# Fitting a minibinder to a DUF6285 domain

A surface that mixes hydrophobic side chains with arginines poses a chemical problem. A binder must cover the nonpolar patches while leaving the charges satisfied, either by a partner or by water. The target here, a DUF6285 domain-containing protein from Actinomycetes, presented such a surface to a 69-residue minibinder. All structures were computed, and every effect on binding came from calculation rather than experiment.

Target sequence: MSQTPHDVPSAIDLLAAVEEFLTESMLPAADDDLRFYVRVSANVLAVVRRELTLGPELARHHDRDLELIGCADETELAQRLRSGSLDYRNPLVRDVITRTVRAKLAVARPSLLTDTP

Starting binder: SSDAAADEEDDEEFKMEIADVLDVDPDQEEFAAPGKGKSPLEKLESLSAWQNARDEKAARILQALEAES

Predicted complex (target, then binder):
């Protein structure tokens, strides 16, 4: 993470404050017509908050994983999977894909992750 | 496994699904605002539908990958 000016309250704290208002105050008060949109809005803020919280560490691990299989970025990985020049059944490639997809879900929808050995 | 030849069409589809989850189309920015002038509520509906579909696909892929390890 390169140096940036520090600012308080943090972006994470600001997002959490609005997320809390939407879920604890606005959602119970919303009528049926608005309830879906309030819920979606709160979810969007939670996704951004998790990206800010988890993203730097996940990105660093992902960069190392891409280097292990010789890809510059996810676009190259995806293209090589489509062409077959990388095989998802190769144990190293498969582990990288698995960690990548788990990382995406940890940010986007952690409730879909299960505990597995 | 010896059954790998019988599953080649399933493997082809599975690798394409993996690649699609990894490589989101840059033009997907339009999903949040398909066609200029959509209402804010319509944009949220489109966003939610896209997120659910992608997240559910990612979860299915993950389950399949982990089941074989």
């Amino acid at each position: 993470m390169s140096q940036t000016p520090h600012d308080v309250p943090s972006a994470i704290d600001l997002l959490a404050a609005v997320e809390e208002f939407l879920t604890e105050s606005m959602l119970p008060a919303a009528d049926d017509d608005l309830r879906f949109y309030v819920r979606v809005s709160a979810n969007v803020l939670a996704v951004v908050r998790r990206e800010l919280t988890l993203g730097p560490e996940l990105a660093r691990h992902h960069d190392r994983d891409l280097e292990l299989i010789g890809c510059a970025d996810e676009t190259e990985l995806a293209q090589r999977l489509r062409s077959g020049s990388l095989d998802y059944r190769n144990p190293l490639v498969r582990d990288v894909i698995t960690r990548t997809v788990r990382a995406k879900l940890a940010v986007a929808r952690p409730s879909l992750l299960t505990d597995t050995p | 496994s010896s059954d790998a030849a019988a599953d080649e069409e399933d493997d082809e589809e599975f690798k394409m699904e993996i690649a699609d989850v990894l490589d989101v189309d840059p033009d997907q920015e339009e999903f949040a605002a398909p066609g200029k002038g959509k209402s804010p509520l319509e944009k949220l509906e489109s966003l939610s539908a896209w997120q659910n579909a992608r997240d559910e696909k990612a979860a299915r892929i993950l389950q399949a990958l982990e089941a074989e390890s």

In the starting model, binder helix 1 lay against the target's Arg82, Tyr88 and Ile97. Binder helix 3 ran from the target's Tyr37 and Val40 past Arg109 and Leu105 to Arg94. Each variant was built on the best design so far, called the template, and compared with it. Edits always refer to the binder.

## The Arg82 edge and the ends of helix 3

Following Met16→Lys and Glu66→Lys, the binder was predicted to bind about as tightly as the template. On helix 1, Met16 had rested on the target's Arg82, whereas lysine found no steady partner, and neighboring Lys15 also let go of that arginine. Near the end of helix 3, the charge reversal at 66 traded contact with target Thr98 and a salt bridge to Arg102 for a bridge to Asp115. The starting design remained the template.

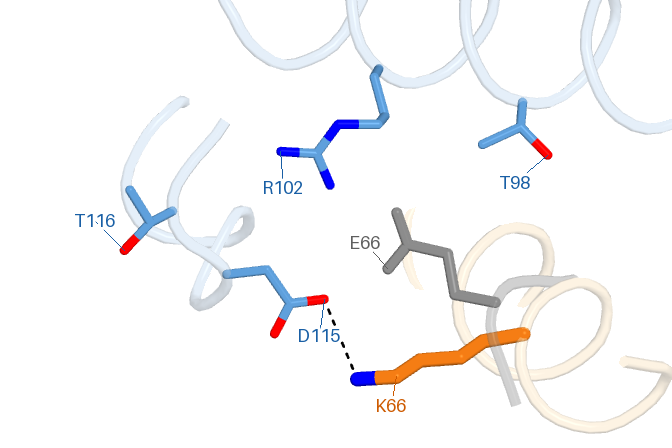
Glu66→Lys with target Thr98, Arg102, Asp115 and Thr116, showing the old side chain in gray, the new one in orange and target residues in blue. These views use one predicted model apiece and draw its polar contacts as dashes; the text counts only contacts that most of the models share.

With Glu12→Arg, Glu56→Ala and Glu66→Lys, modelled binding was likely to be comparable. Position 12 had no stable target contact with either charge, and position 56 only grazed target Leu112. Lys66 again gave up Arg102, but this time merely brushed Asp115.

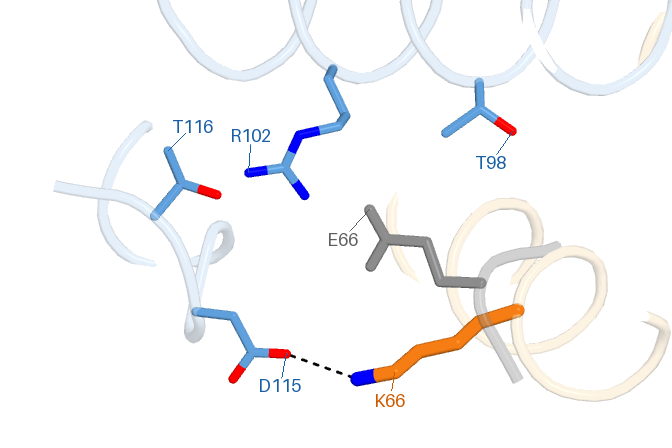
Glu66→Lys beside target Thr98, Arg102, Asp115 and Thr116.

For Asp23→Ile with Ala58→Ile, binding was expected to stay level. Asp23, in the loop after helix 1, had hydrogen-bonded to target Thr75 and paired with Arg82. Isoleucine could do neither, and lay against Glu74, Thr75 and Ala78. On helix 3, Ile58 extended alanine's contact with target Leu105 to Val101 and Lys104. Added packing may have offset the lost polar bonds.

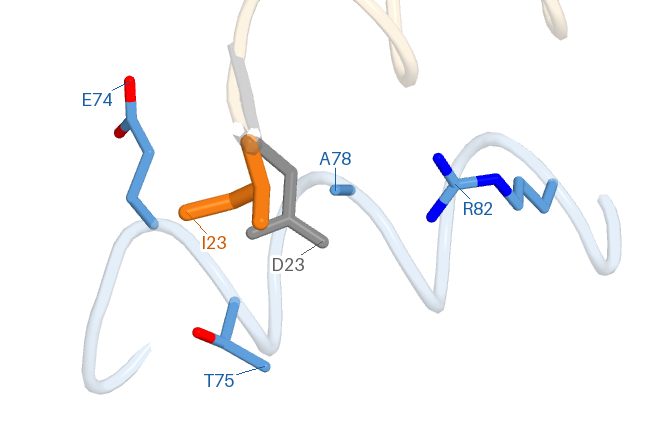
Asp23→Ile with target Glu74, Thr75, Ala78 and Arg82.

Leu47→Met and Ser69→Ala seemed, in the model, to leave complex formation unaffected. Both sites were peripheral: methionine lost leucine's faint touch on target Val44, and the terminal alanine just reached Arg94. Elsewhere, binder Glu45 lost its hydrogen bond to target Tyr37 and settled against Phe36, with no evident net cost.

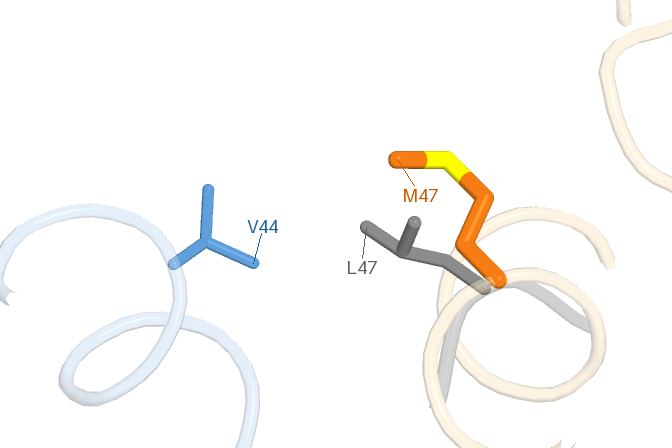
Leu47→Met near target Val44.

After Phe14→Leu and Asp20→Thr, the binder was predicted to hold the target as tightly as before. Leucine still leaned on target Tyr88, so an aromatic ring appeared unnecessary at 14. Threonine surrendered Asp20's salt bridge to target Arg82, while binder Lys15 gained contact with Leu81 and binder Leu65 with Tyr88.

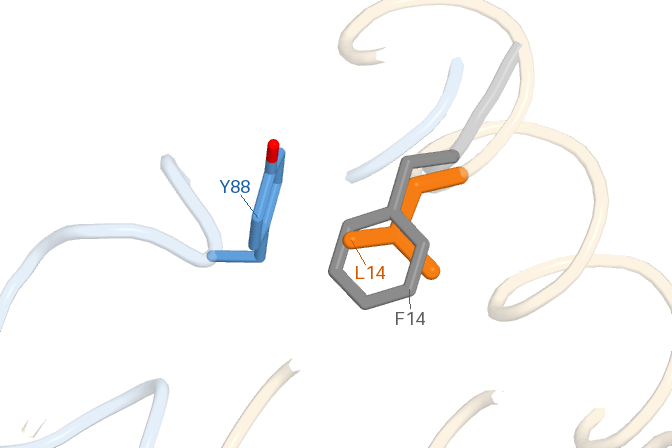
Phe14→Leu against target Tyr88.

## Helix 3 from Arg109 to Arg94

When Asp55→Trp, Leu62→Trp and Ser69→Asp were made, predicted binding was again comparable. Trp55 replaced a salt bridge to target Arg109 with packing across Lys104, Leu105, Ala108 and Arg109. Trp62 kept leucine's contact with target Arg102 and reached Leu105 and Leu113, while Asp69 stayed clear. This face had room for large rings, but covering more of it brought no net gain.

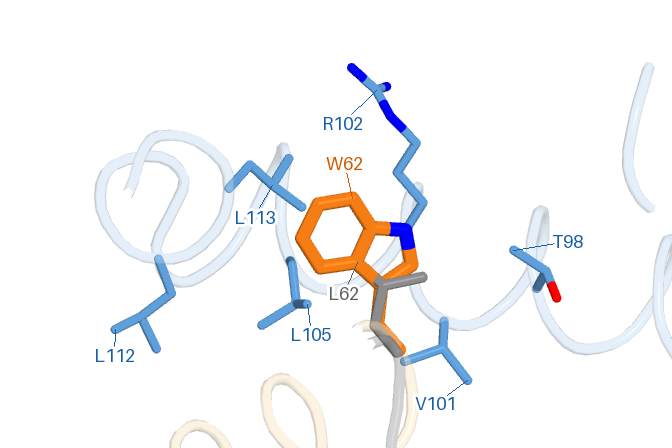
Leu62→Trp among target Thr98, Val101, Arg102, Leu105, Leu112 and Leu113.

With Phe14→Leu, Met16→Trp and Leu65→Lys, binding was expected to decrease. Leu14 now hardly reached target Tyr88, and Trp16 sat on Arg82 as methionine had. Lys65 kept target Arg94 but left Ile97 for Thr98. Replacing a hydrophobic contact with a positive charge beside an arginine was a plausible cause, although binder Ile18, Leu22 and Leu44 also lost contacts. The variant was set aside.

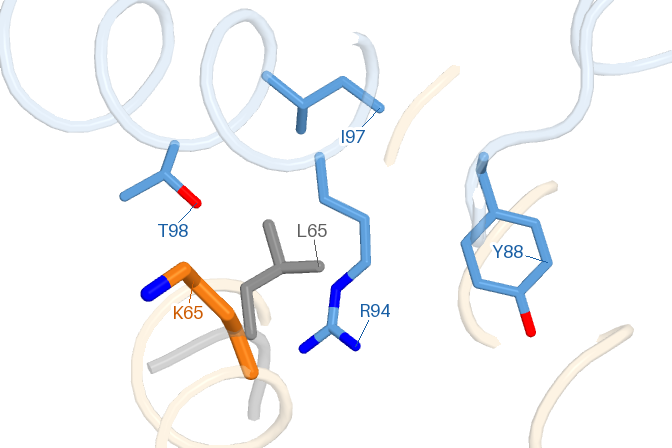
Leu65→Lys with target Tyr88, Arg94, Ile97 and Thr98.

Gln51→Leu, Glu56→Leu and Glu68→Gln appeared to leave the computed complex about as favorable as the template's. Leu56 made firmer contact with target Leu112, a natural nonpolar match. Leu51 only skimmed target Val44 and Arg109, Gln68 stayed at the fringe near Arg94, and binder Leu44 slipped off Val40.

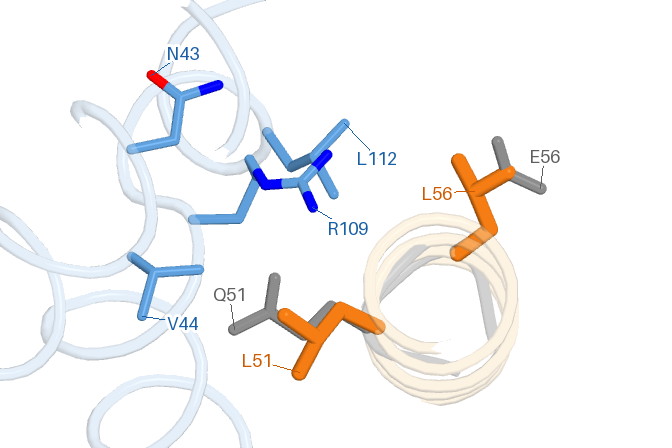
Gln51→Leu and Glu56→Leu with target Asn43, Val44, Arg109 and Leu112.

Following Asp11→Arg and Asp55→Asn, the binder was predicted to bind more tightly, and this variant became the template. On helix 1, Asp11 had hydrogen-bonded to target Tyr88 and paired with Arg89, whereas Arg11 lay against Arg89 despite their like charges. Asn55 lost the bridge to target Arg109 but packed on it and on Leu105.

The contacts did not readily explain a gain from giving up salt bridges. Arginines can stack, and an amide costs less to remove from water than a carboxylate, but neither edit was tested alone. The earlier tryptophan variant had also lacked the charge at 55, without a gain.

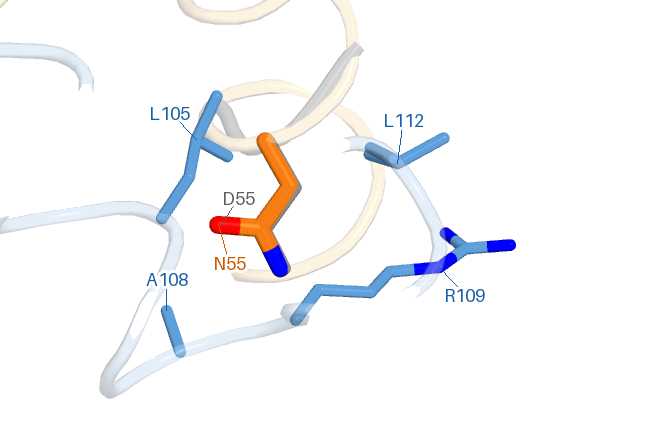
Asp55→Asn with target Leu105, Ala108, Arg109 and Leu112.

With Pro34→Ala, Gln51→Met and Glu66→Lys added, modelled binding was likely to be better, and all three edits were carried forward. Position 34, in helix 2, made no steady target contact before or after. Met51 lightly touched target Asn43, Val44 and Val47, and Lys66 again exchanged Arg102 for a bridge to Asp115. Binder Val21 gained target Lys104 and Leu62 gained Val101, while Asp23 lost Thr75. Lys66 had already appeared in level variants, so the benefit could not be assigned to it alone.

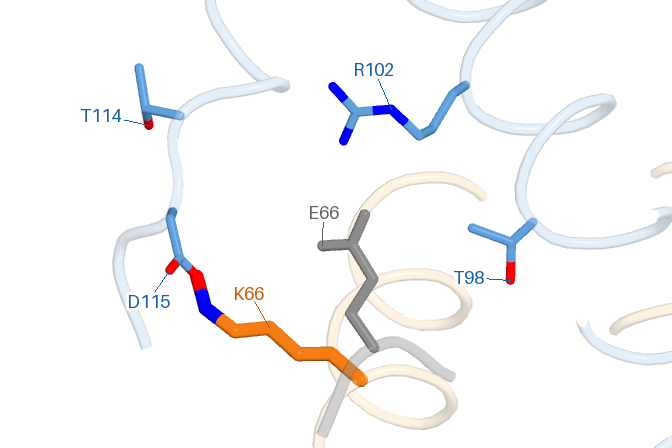
Glu66→Lys with target Thr98, Arg102, Thr114 and Asp115.

## Around Arg82 and Lys104

For Pro26→Leu with Ala49→Arg, binding was expected to fall below that of the new template. Neither original residue had a steady target contact. Leu26, in helix 2, only grazed target Arg82, and Arg49 in helix 3 found no partner, while binder Val21 lost Lys104. These small changes explained little, though removing a rigid proline might have altered the binder's shape.

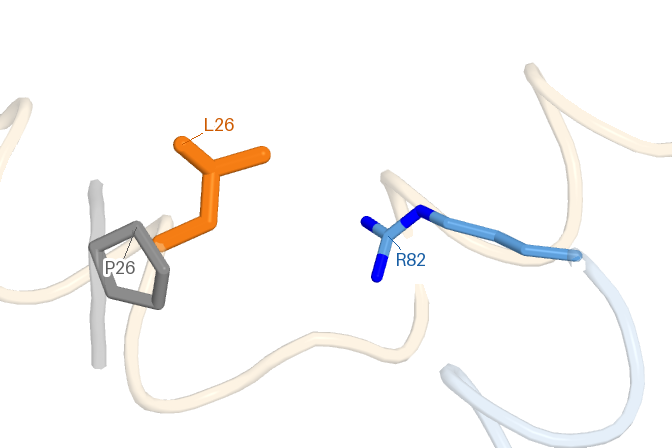
Pro26→Leu near target Arg82.

Asp20→Asn, Asp23→Leu and Leu41→Tyr seemed to disfavor the modelled complex. Asn20 reduced a salt bridge with target Arg82 to a hydrogen bond, and Leu23 abandoned that arginine, packing on Thr75 and Ala78. Tyr41 met target Tyr37 as leucine had. Each aspartate had earlier been replaced without net harm, so losing both may have mattered. However, binder Val21 and Lys66 also lost their partners, Lys104 and Asp115.

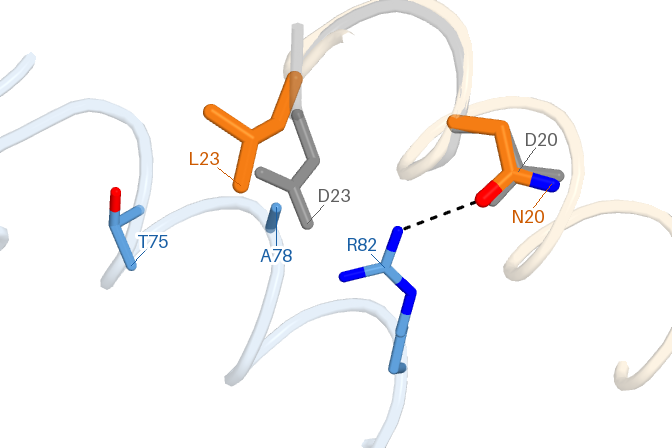
Asp23→Leu and Asp20→Asn with target Thr75, Ala78 and Arg82.

After Val21→Tyr, Ala59→Val and Ser69→Gln, the binder was predicted to bind as tightly as the template. Each larger side chain reached further: Tyr21 added target Val101 to Lys104, Val59 settled on Leu112, and Gln69 on Arg94. Meanwhile binder Leu22 left target Thr100 and the Lys66 bridge opened, perhaps cancelling the gains.

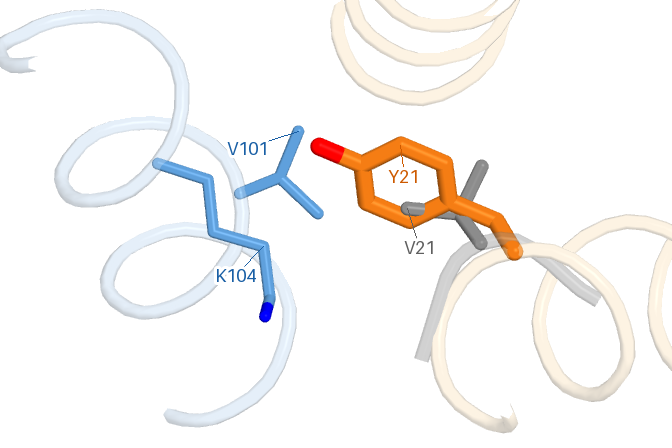
Val21→Tyr with target Val101 and Lys104.

If Met16→Lys and Asp20→Glu were made, computed binding was likely to be similar. Both positions lost steady contact with target Arg82, even though glutamate kept the negative charge. Those contacts thus appeared dispensable in a design that retained binder Asp23.

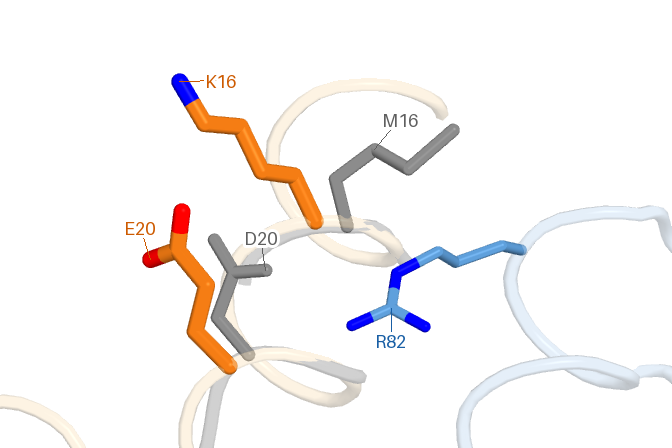
Asp20→Glu and Met16→Lys beside target Arg82.

## The Tyr37 patch

With Leu41→Lys, Ser48→Asn and Gln63→Arg, binding was expected to hold level. Early in helix 3, Lys41 still lay on target Tyr37, presumably using its hydrocarbon stem in place of leucine. Asn48 added target Phe36 to serine's contact with Val40. Arg63 lost a faint touch on target Thr114, and binder Lys66 parted from Asp115.

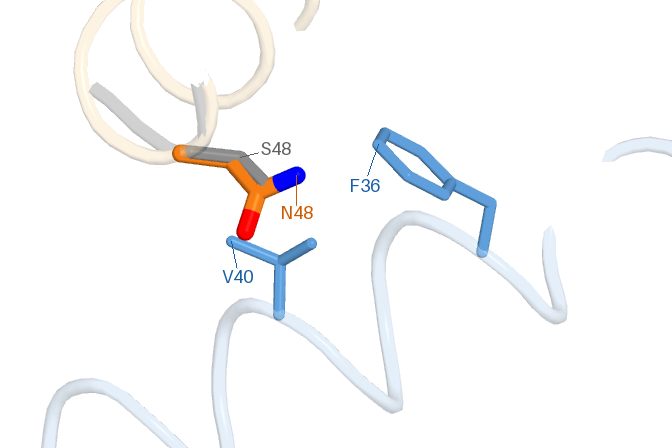
Ser48→Asn with target Phe36 and Val40.

Met16→Lys, Glu45→Ile and Leu62→Met were predicted to disfavor complex formation strongly. Lys16 again left target Arg82, as it had in level variants, which pointed toward the other edits. Ile45 packed on target Tyr37 but could not hydrogen-bond to it as glutamate had. Met62 kept target Val101 and Arg102 while shifting from Thr98 toward Leu105 and Leu113. Tryptophan had reached those leucines without net harm, making position 45 the likelier, though unproven, cause.

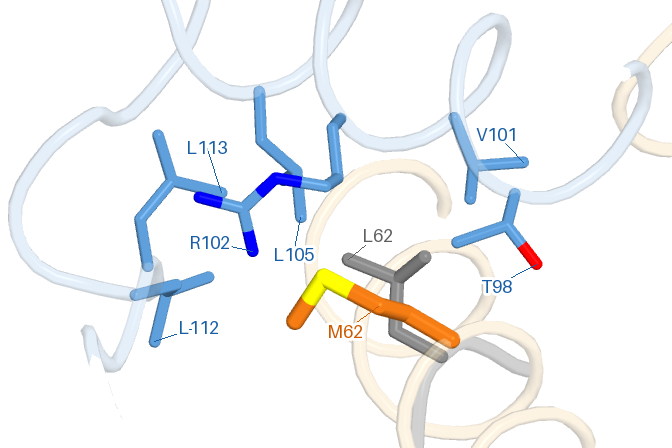
Leu62→Met among target Thr98, Val101, Arg102, Leu105, Leu112 and Leu113.

Following Ala19→Ile and Glu45→Met, the binder was predicted to bind less tightly. Met45 also kept the packing on target Tyr37 without the hydrogen bond. On helix 1, Ile19 moved from target Ala78 to Leu81, and binder Lys15, Met16 and Asp20 all lost contacts with Arg82, as though the branched side chain had crowded them away. Either edit could have been responsible.

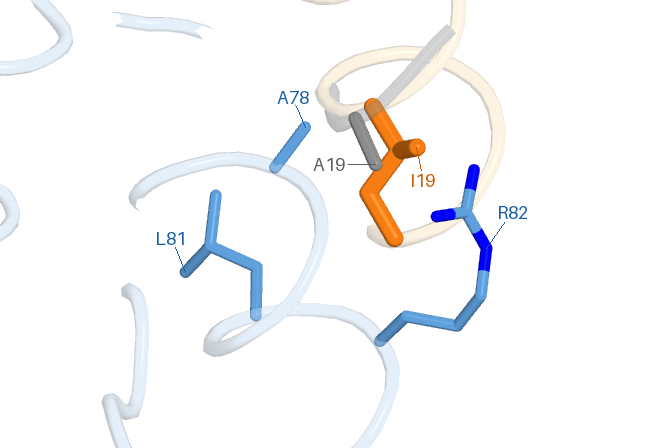
Ala19→Ile with target Ala78, Leu81 and Arg82.

## What the target wants

The best design overall carried Asp11→Arg, Pro34→Ala, Gln51→Met, Asp55→Asn and Glu66→Lys. It was predicted to bind better than the starting design, with a confidently modelled interface.

Final binder: SSDAAADEEDREEFKMEIADVLDVDPDQEEFAAAGKGKSPLEKLESLSAWMNARNEKAARILQALKAES

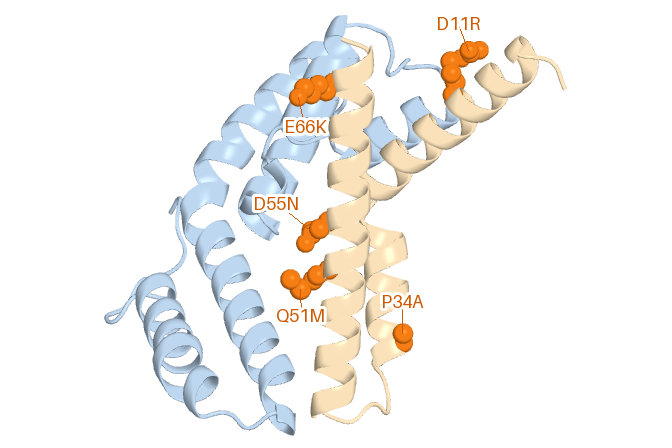
The whole final complex, with the target in pale blue, the binder in pale orange and side chains that differ from the start as orange spheres.

The predictions favored a largely hydrophobic core. Binder Phe14, Ile18, Leu22 and Leu65 covered target Tyr88, Leu77, Ile97 and Thr100, Leu62 met Val101, and Leu44 met Tyr37 and Val40. Of these, positions 18, 22 and 44 were never edited, so their role rested on contacts alone.

Around target Arg82, the models favored a small residue at binder position 19 and at least one aspartate at 20 or 23. Beside target Tyr37 they favored Glu45: both variants with a nonpolar replacement fared worse, although its hydrogen bond had once lapsed harmlessly. Arg11 with Asn55, and then Ala34 with Met51 and Lys66, were favored as groups, so the target's arginines did not each require an acidic partner.

The changes to avoid, each seen only alongside other edits, were lysine at 65, bulk at 19, a nonpolar residue at 45, removal of both aspartates near Arg82, and Leu26 with Arg49. Simply enlarging side chains along the target's Leu105 face brought no predicted gain.